Side-chain swaps in a minibinder against ubiquitin-related modifier 1 homolog

The target was a ubiquitin-related modifier 1 homolog from Protostomia: MKVTLGWQGGAEALFGNVRQRTVDLNDISCVTDDCKITDGANRTDESKSTDSRVWTLRRLLVWLKKDSGFLTGNEELFFSGDSIRNGVMVLVNDVDWELLGELDYQLEPDDSVIFISTLHGG

The starting design was an 87-residue helical minibinder: SEPERYAERVNHRAGMLYNLVRRILGSGDVSERDKQSLRDYYAAFEAAREELMAVINDDARLPQAKRNFIAANQNFARRIRELLLLI

This is the structural model for those sequences.
């Protein structure tokens, strides 16, 4: 499942001045416990909380912060815990994520997730 | 109530969008034609938001007003994102 990540409004400065990246979520190696549930105990695939094929925005943000290698700046300027700092707008296909369920939104193939800082760098 | 909480979220997000509008309209890197297109999208967004608020407690009309608002929000945010690439 391929998605496009983007950063605008000054947020790109925290991500190496890259405005856009396409990532394949099926190819992402997950190295944090929040992302990875593969310790052999899940051979039966029974738990919905352990379904590694479901990518919520919550899971994406954890991966982006901890495992992607894309963050080059101070994480506290972009993240608030496992969510987004107030003042950063999140658009999924140009729809504000607050209208889509925020962290619980389930990503779909070819989704565009754009992060826009609404506060100036000063 | 749930409708009032939705209305508060909508109004808060409108404030964040306004900050981006001010940034684009104040930029010398954006043509006047493109600034006018932004104002037009902003006006359509504001009209959809006003209609949503007018029917926020009208169970029969609220679902369509929400759909109209989401579409107007999407068009407005798309235009903002496009114009931010210029500055």
């Amino acid at each position: 499942m391929k998605v496009t990540l983007g950063w605008q409004g000054g947020a790109e400065a925290l991500f190496g001045n890259v405005r856009q990246r396409t990532v394949d979520l099926n190819d992402i190696s997950c190295v944090t416990d929040d992302c990875k549930i593969t310790d052999g105990a899940n051979r039966t695939d029974e738990s919905k909380s352990t379904d590694s094929r479901v990518w919520t925005l919550r899971r994406l943000l954890v991966w982006l912060k901890k495992d992607s290698g894309f963050l080059t700046g101070n994480e506290e300027l972009f993240f608030s815990g496992d969510s987004i700092r107030n003042g950063v707008m999140v658009l999924v296909n140009d729809v504000d994520w607050e209208l889509l369920g925020e962290l619980d939104y389930q990503l779909e193939p070819d989704d565009s997730v754009i992060f826009i800082s609404t506060l100036h760098g000063g | 109530s749930e409708p009032e909480r939705y209305a508060e979220r909508v109004n808060h997000r409108a404030g964040m969008l306004y900050n981006l509008v001010r940034r684009i309209l104040g930029s010398g890197d954006v043509s006047e034609r493109d600034k006018q297109s932004l104002r037009d999208y902003y006006a359509a967004f504001e009209a959809a938001r006003e209609e949503l608020m007018a029917v926020i407690n009208d169970d029969a009309r609220l679902p369509q007003a929400k759909r109209n608002f989401i579409a107007a929000n999407q068009n407005f945010a798309r235009r903002i994102r496009e114009l931010l690439l210029l500055i």

The site on the target centered on hydrophobic strand residues M89, L91, I114 and I116. It was bordered by an acidic stretch containing D94, D96 and E98, by Q8 and G9, and by the tail around T118 and H120. The binder covered it with helices 1 and 3. Every structure and effect on binding here was computed, not measured. Each mutant was built on, and compared with, the best design so far, the incumbent.

With M16E/Q74R in the sequence, predicted affinity was higher. Binder M16 had rested against target G87, M89 and T118, whereas glutamate kept only T118. R74 did what the glutamine had done, hydrogen bonding to the backbone of target N93 and lying against D94 and V95. Elsewhere, binder R13 reached target M89, and binder R78 lost its salt bridge to target D94. Extra positive charge may have suited the acidic stretch, but neither swap was tested alone. This mutant became the incumbent.

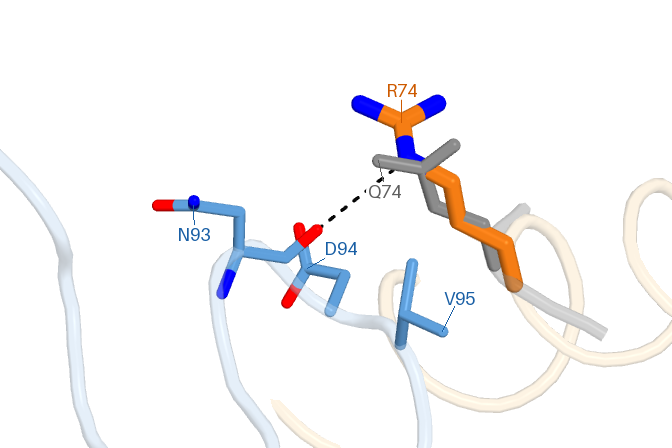
Q74R beside target N93, D94 and V95, with the old side chain gray, the new one orange and target residues blue. Each close-up shows one of several predicted models, with close polar atoms joined by dashes; some don't hold up in repeat predictions, and the text doesn't count them.

R13G made modelled binding stronger. The arginine had formed salt bridges with target D96 and E98 and leaned on M89, while glycine only grazed M89 and D96. However, binder H12 and E16 gained hydrogen bonds to target E98 and T118 respectively, and binder F69 met target L99, although binder R74 lost its bond to N93. Removing a long side chain may have let its neighbors settle more favorably. G13 was carried forward.

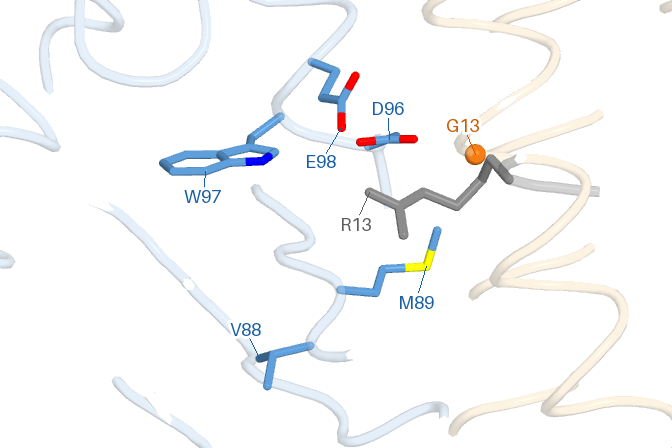
R13G with target M89, D96 and E98.

Under G13Q/R81I, predicted affinity went down. Binder Q13 gained contact with target D96. Binder R81 had combined a salt bridge to target D94, contact with Q8 and I114, and a hydrogen bond from its own backbone to Q8. Isoleucine offered only hydrophobic contact with L91 and I114. The lost polar interactions were a plausible cause, though refilling position 13 could also have contributed.

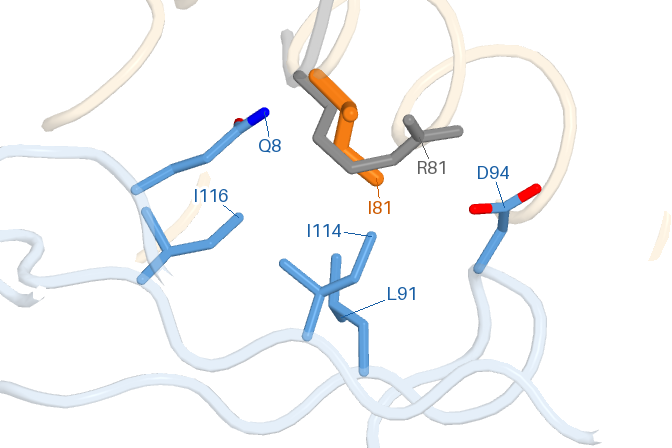
R81I with target Q8, L91, D94 and I114.

For L17A/L20R, the computed call was strongly unfavorable. Binder L17 had covered target M89, and binder L20 had covered I116 and T118. The mutant could not be placed reliably on the target, so there were no new contacts to read. Shrinking one leucine and replacing the other with a charge probably spoiled the hydrophobic center, but the blame could not be divided.

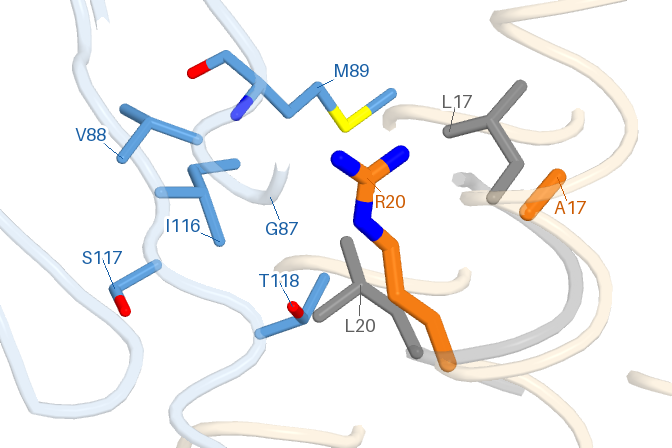
L17A and L20R with target M89, I116 and T118.

Once R9S was in place, expected affinity was essentially unchanged. Binder R9 had lain against target E98, and serine kept that contact while adding a hydrogen bond. A small polar residue apparently served as well as a long cation here. Like any tie, this left the incumbent standing.

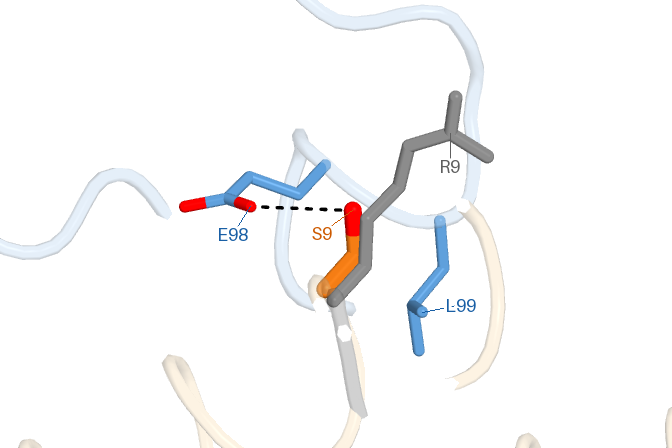
R9S with target E98 and L99.

E16L/R74A made no real difference to predicted binding. Binder L16 gave up the glutamate's hydrogen bond to target T118 and sat against G87 and M89. Binder A74 still touched target D94 but no longer V95, while binder R81 picked up target L91 and I116. Either both replaced side chains were dispensable, or gains and losses cancelled.

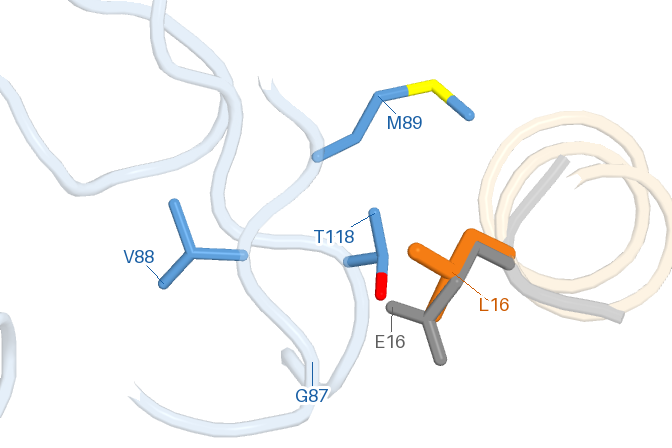
E16L with target G87, M89 and T118.

Under R81H, modelled affinity fell sharply. Histidine stayed against target I114 and hydrogen bonded to D94, but the salt bridge and both interactions with target Q8 were gone. Since this was a single swap, the loss could be assigned to position 81. Histidine is shorter than arginine and mostly neutral, so it probably could not supply the same reach and charge.

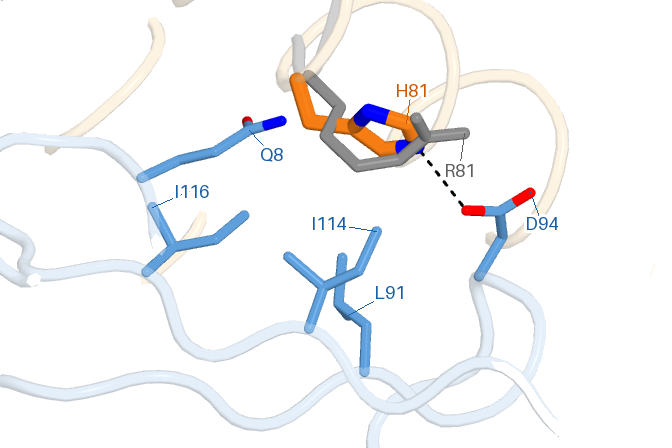
R81H with target Q8, D94 and I114.

The prediction for V10M/R78D was strongly unfavorable. Binder V10 had only brushed target L99, and binder R78 had rested on target D94. No dependable bound arrangement emerged for the mutant. Repulsion between the new aspartate and D94 was a reasonable suspect, although the larger residue at position 10 could also have interfered.

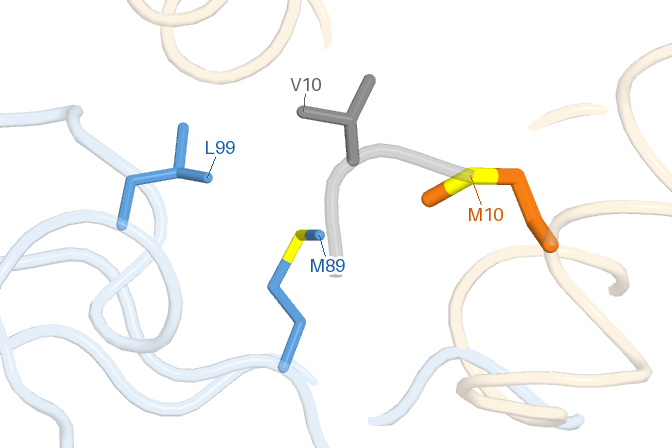
V10M near target M89 and L99, with the mutant laid onto the earlier design's pose.

With R74W in the sequence, predicted affinity was lower. Tryptophan kept the arginine's contacts with target D94 and V95 and even restored the hydrogen bond to the N93 backbone, so the contacts did not explain the loss. A bulky aromatic ring may simply have been a poor match for this largely polar loop.

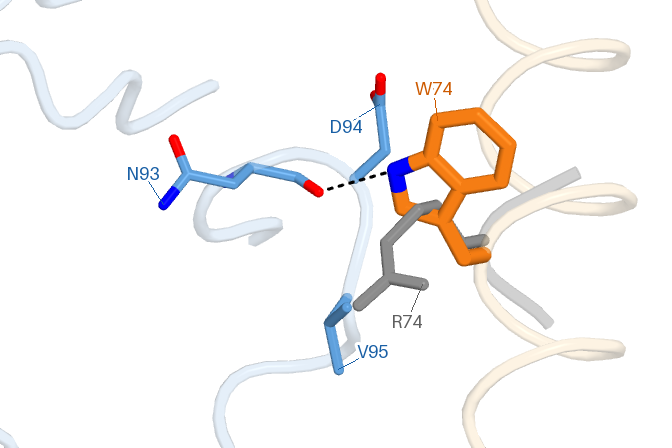
R74W with target N93, D94 and V95.

V10L/R78H made computed binding weaker. Leucine at binder position 10 hardly reached target L99, just as valine had hardly reached it. Binder H78 stayed against target D94 and added a hydrogen bond to it. That bond may have been poor compensation for losing positive charge near an acidic loop, but the paired swap left the cause open.

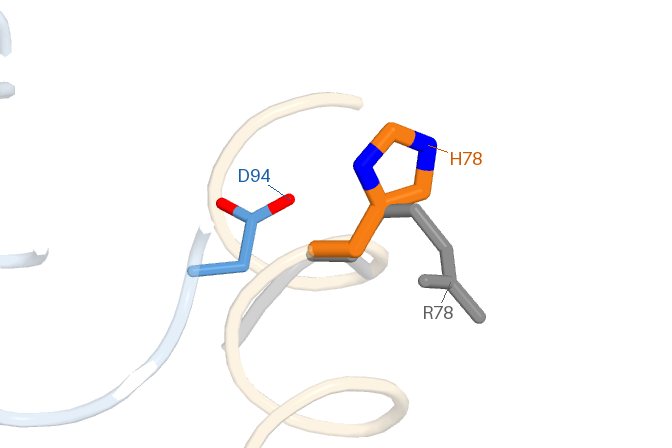
R78H with target D94.

Under R81P, expected affinity dropped steeply. Proline touched target L91 but had none of the arginine's interactions with Q8, D94 or I114, and binder L84 came away from target I116. Proline also lacks the backbone amide hydrogen that a helix uses, so it may have distorted helix 3 as well.

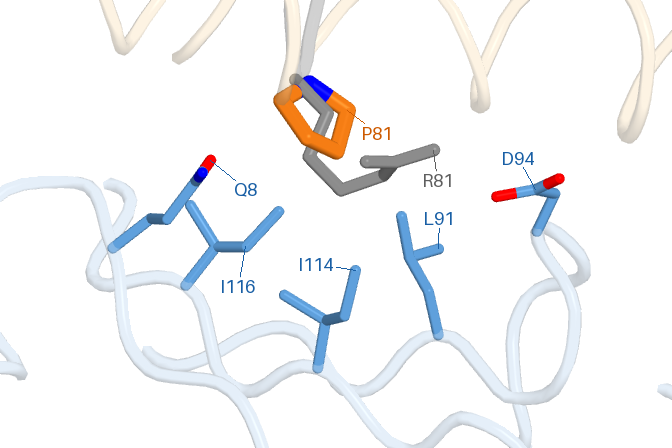
R81P with target Q8, L91, D94, I114 and I116.

For E16T/R78E, the modelled verdict was unfavorable. Binder T16 kept contact with target M89 and T118 but lost the hydrogen bond to T118. Binder E78 put a negative charge close to target D94. Repulsion seemed the likelier cause, because the mutant carrying E16L had lost the same hydrogen bond at no net cost.

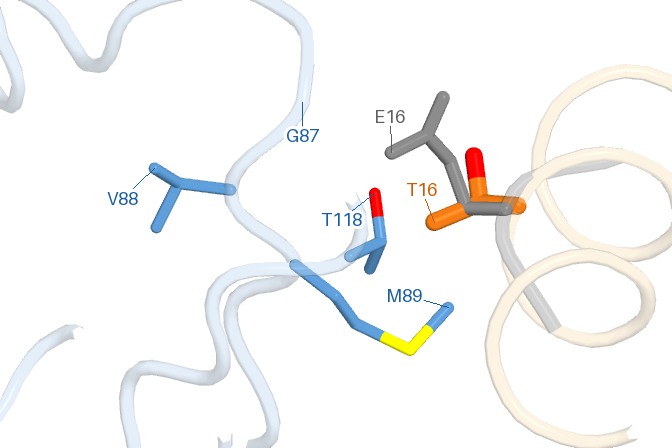
E16T with target M89 and T118.

Once G28N was introduced, predicted affinity stayed about the same. Position 28 lay in a binder loop, and neither glycine nor asparagine made lasting contact with the target. Binder R74 regained its bond to the target N93 backbone, with no evident benefit.

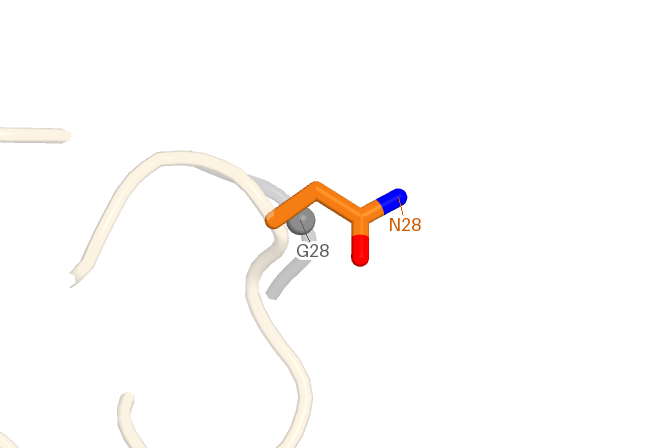
G28N, with no target residue close enough to be drawn.

N19R/Y41A left modelled binding much as it was. Binder N19 had skimmed target T118 and L119, and the longer arginine settled against both. Binder position 41, on helix 2, had no consistent target contact before or after. The added contact with the tail apparently bought little, unless losing the tyrosine offset it.

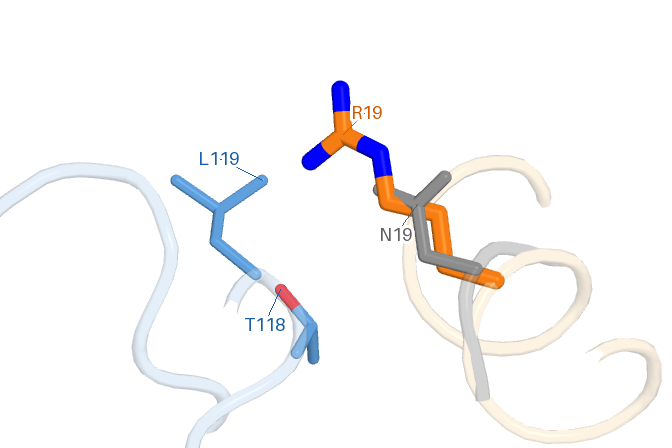
Binder swap N19R with target T118 and L119.

Under E16S/L85Q, computed affinity held steady. Binder S16 retained target M89 but let go of T118. Binder L85 had leaned on target R19, whereas glutamine made only glancing contact with R19 and Q8. Both positions shed contacts without a clear penalty, which suggested that neither bore much of the load.

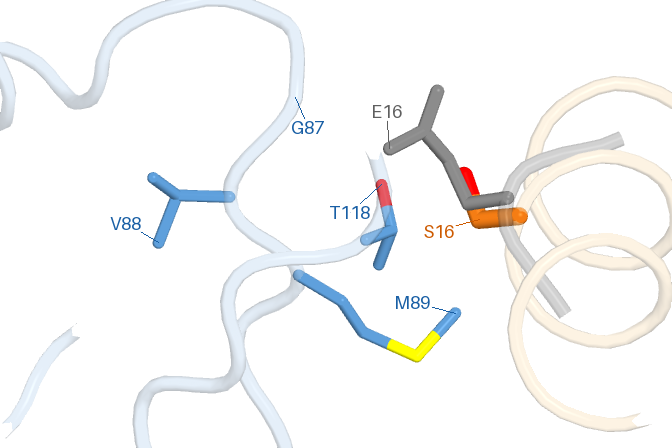
E16S with target M89 and T118.

The predicted call on L85V was neutral. Valine rested against target R19 as leucine had, so this spot near the end of binder helix 3 seemed to have no need for the longer side chain.

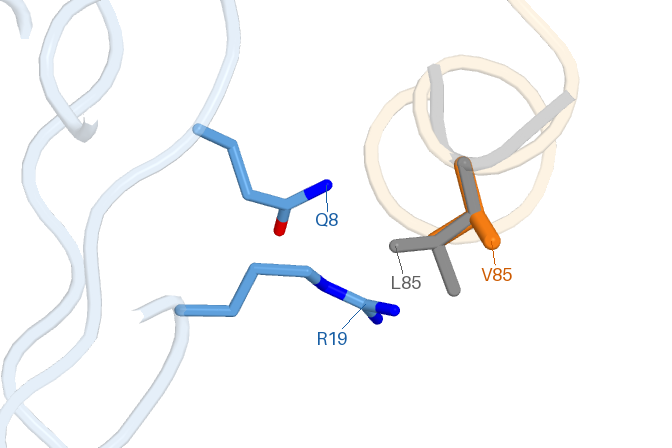
L85V with target Q8 and R19.

With N73H in the sequence, predicted affinity was higher. Binder N73 had been only marginally in contact with target D94, V95, D96 and L99. Histidine hydrogen bonded to the backbone of D94 and D96 and lay against V95 and D96. Nearby, binder R74 bonded to the target N93 backbone and binder A77 and R81 gained contacts, while binder F69 and R78 lost some. The ring probably filled a gap while presenting polar atoms to the loop's backbone. This mutant became the incumbent.

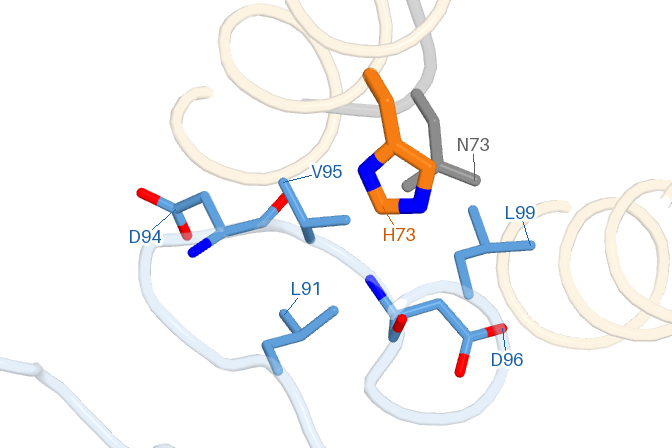
N73H with target D94, V95, D96 and L99.

R23L/R81Y made modelled binding weaker. Binder R23 had hydrogen bonded to the backbone of target G9, S117 and H120, and leucine, whose side chain cannot do that, merely touched H120. Binder Y81 contacted target Q8 and hydrogen bonded to D94, but lost the salt bridge and the contacts with L91, I114 and I116. Either swap could have accounted for the decline.

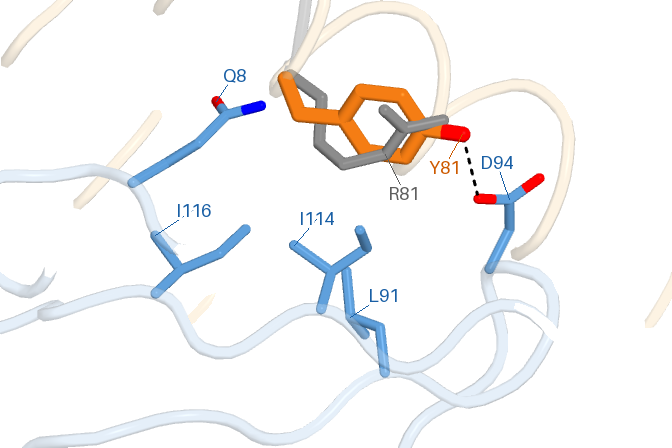
R81Y with target Q8, L91, D94, I114 and I116.

The best design overall carried R13G/M16E/N73H/Q74R. Its interface was modelled with confidence, and it was predicted to bind far better than the start: SEPERYAERVNHGAGELYNLVRRILGSGDVSERDKQSLRDYYAAFEAAREELMAVINDDARLPQAKRNFIAAHRNFARRIRELLLLI

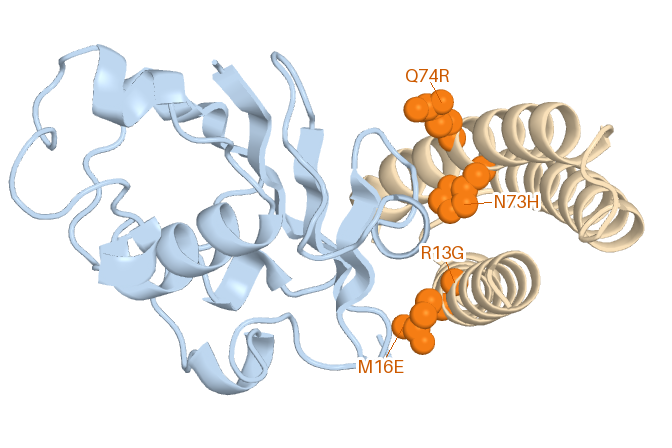
The whole final complex, with the target pale blue, the binder pale orange and the side chains that differ from the start as orange spheres.

Taken together, the predictions favored a hydrophobic center with polar anchors around it. Binder L17 and L20 covered target M89, I116 and T118, and replacing them together was very costly. Binder A77 and L84, never varied, extended that cover over target L91 and I116. The clearest requirement was arginine at binder position 81, whose long chain lay across the target's strands while its charge paired with D94. Every mutant that replaced it fared worse. The same held for binder R78 beside target D94, and for binder R23 with its bonds to the target backbone, though those were changed only in pairs.

The two isolated gains favored histidine at binder position 73, bonding to the acidic loop's backbone, and glycine over arginine at 13, despite the salt bridges given up. Binder positions 9, 16, 19, 28, 41 and 85 appeared tolerant. The predictions argued against acidic residues facing target D94, tryptophan at binder position 74, proline or histidine at 81, and trading the central leucines for a small and a charged side chain.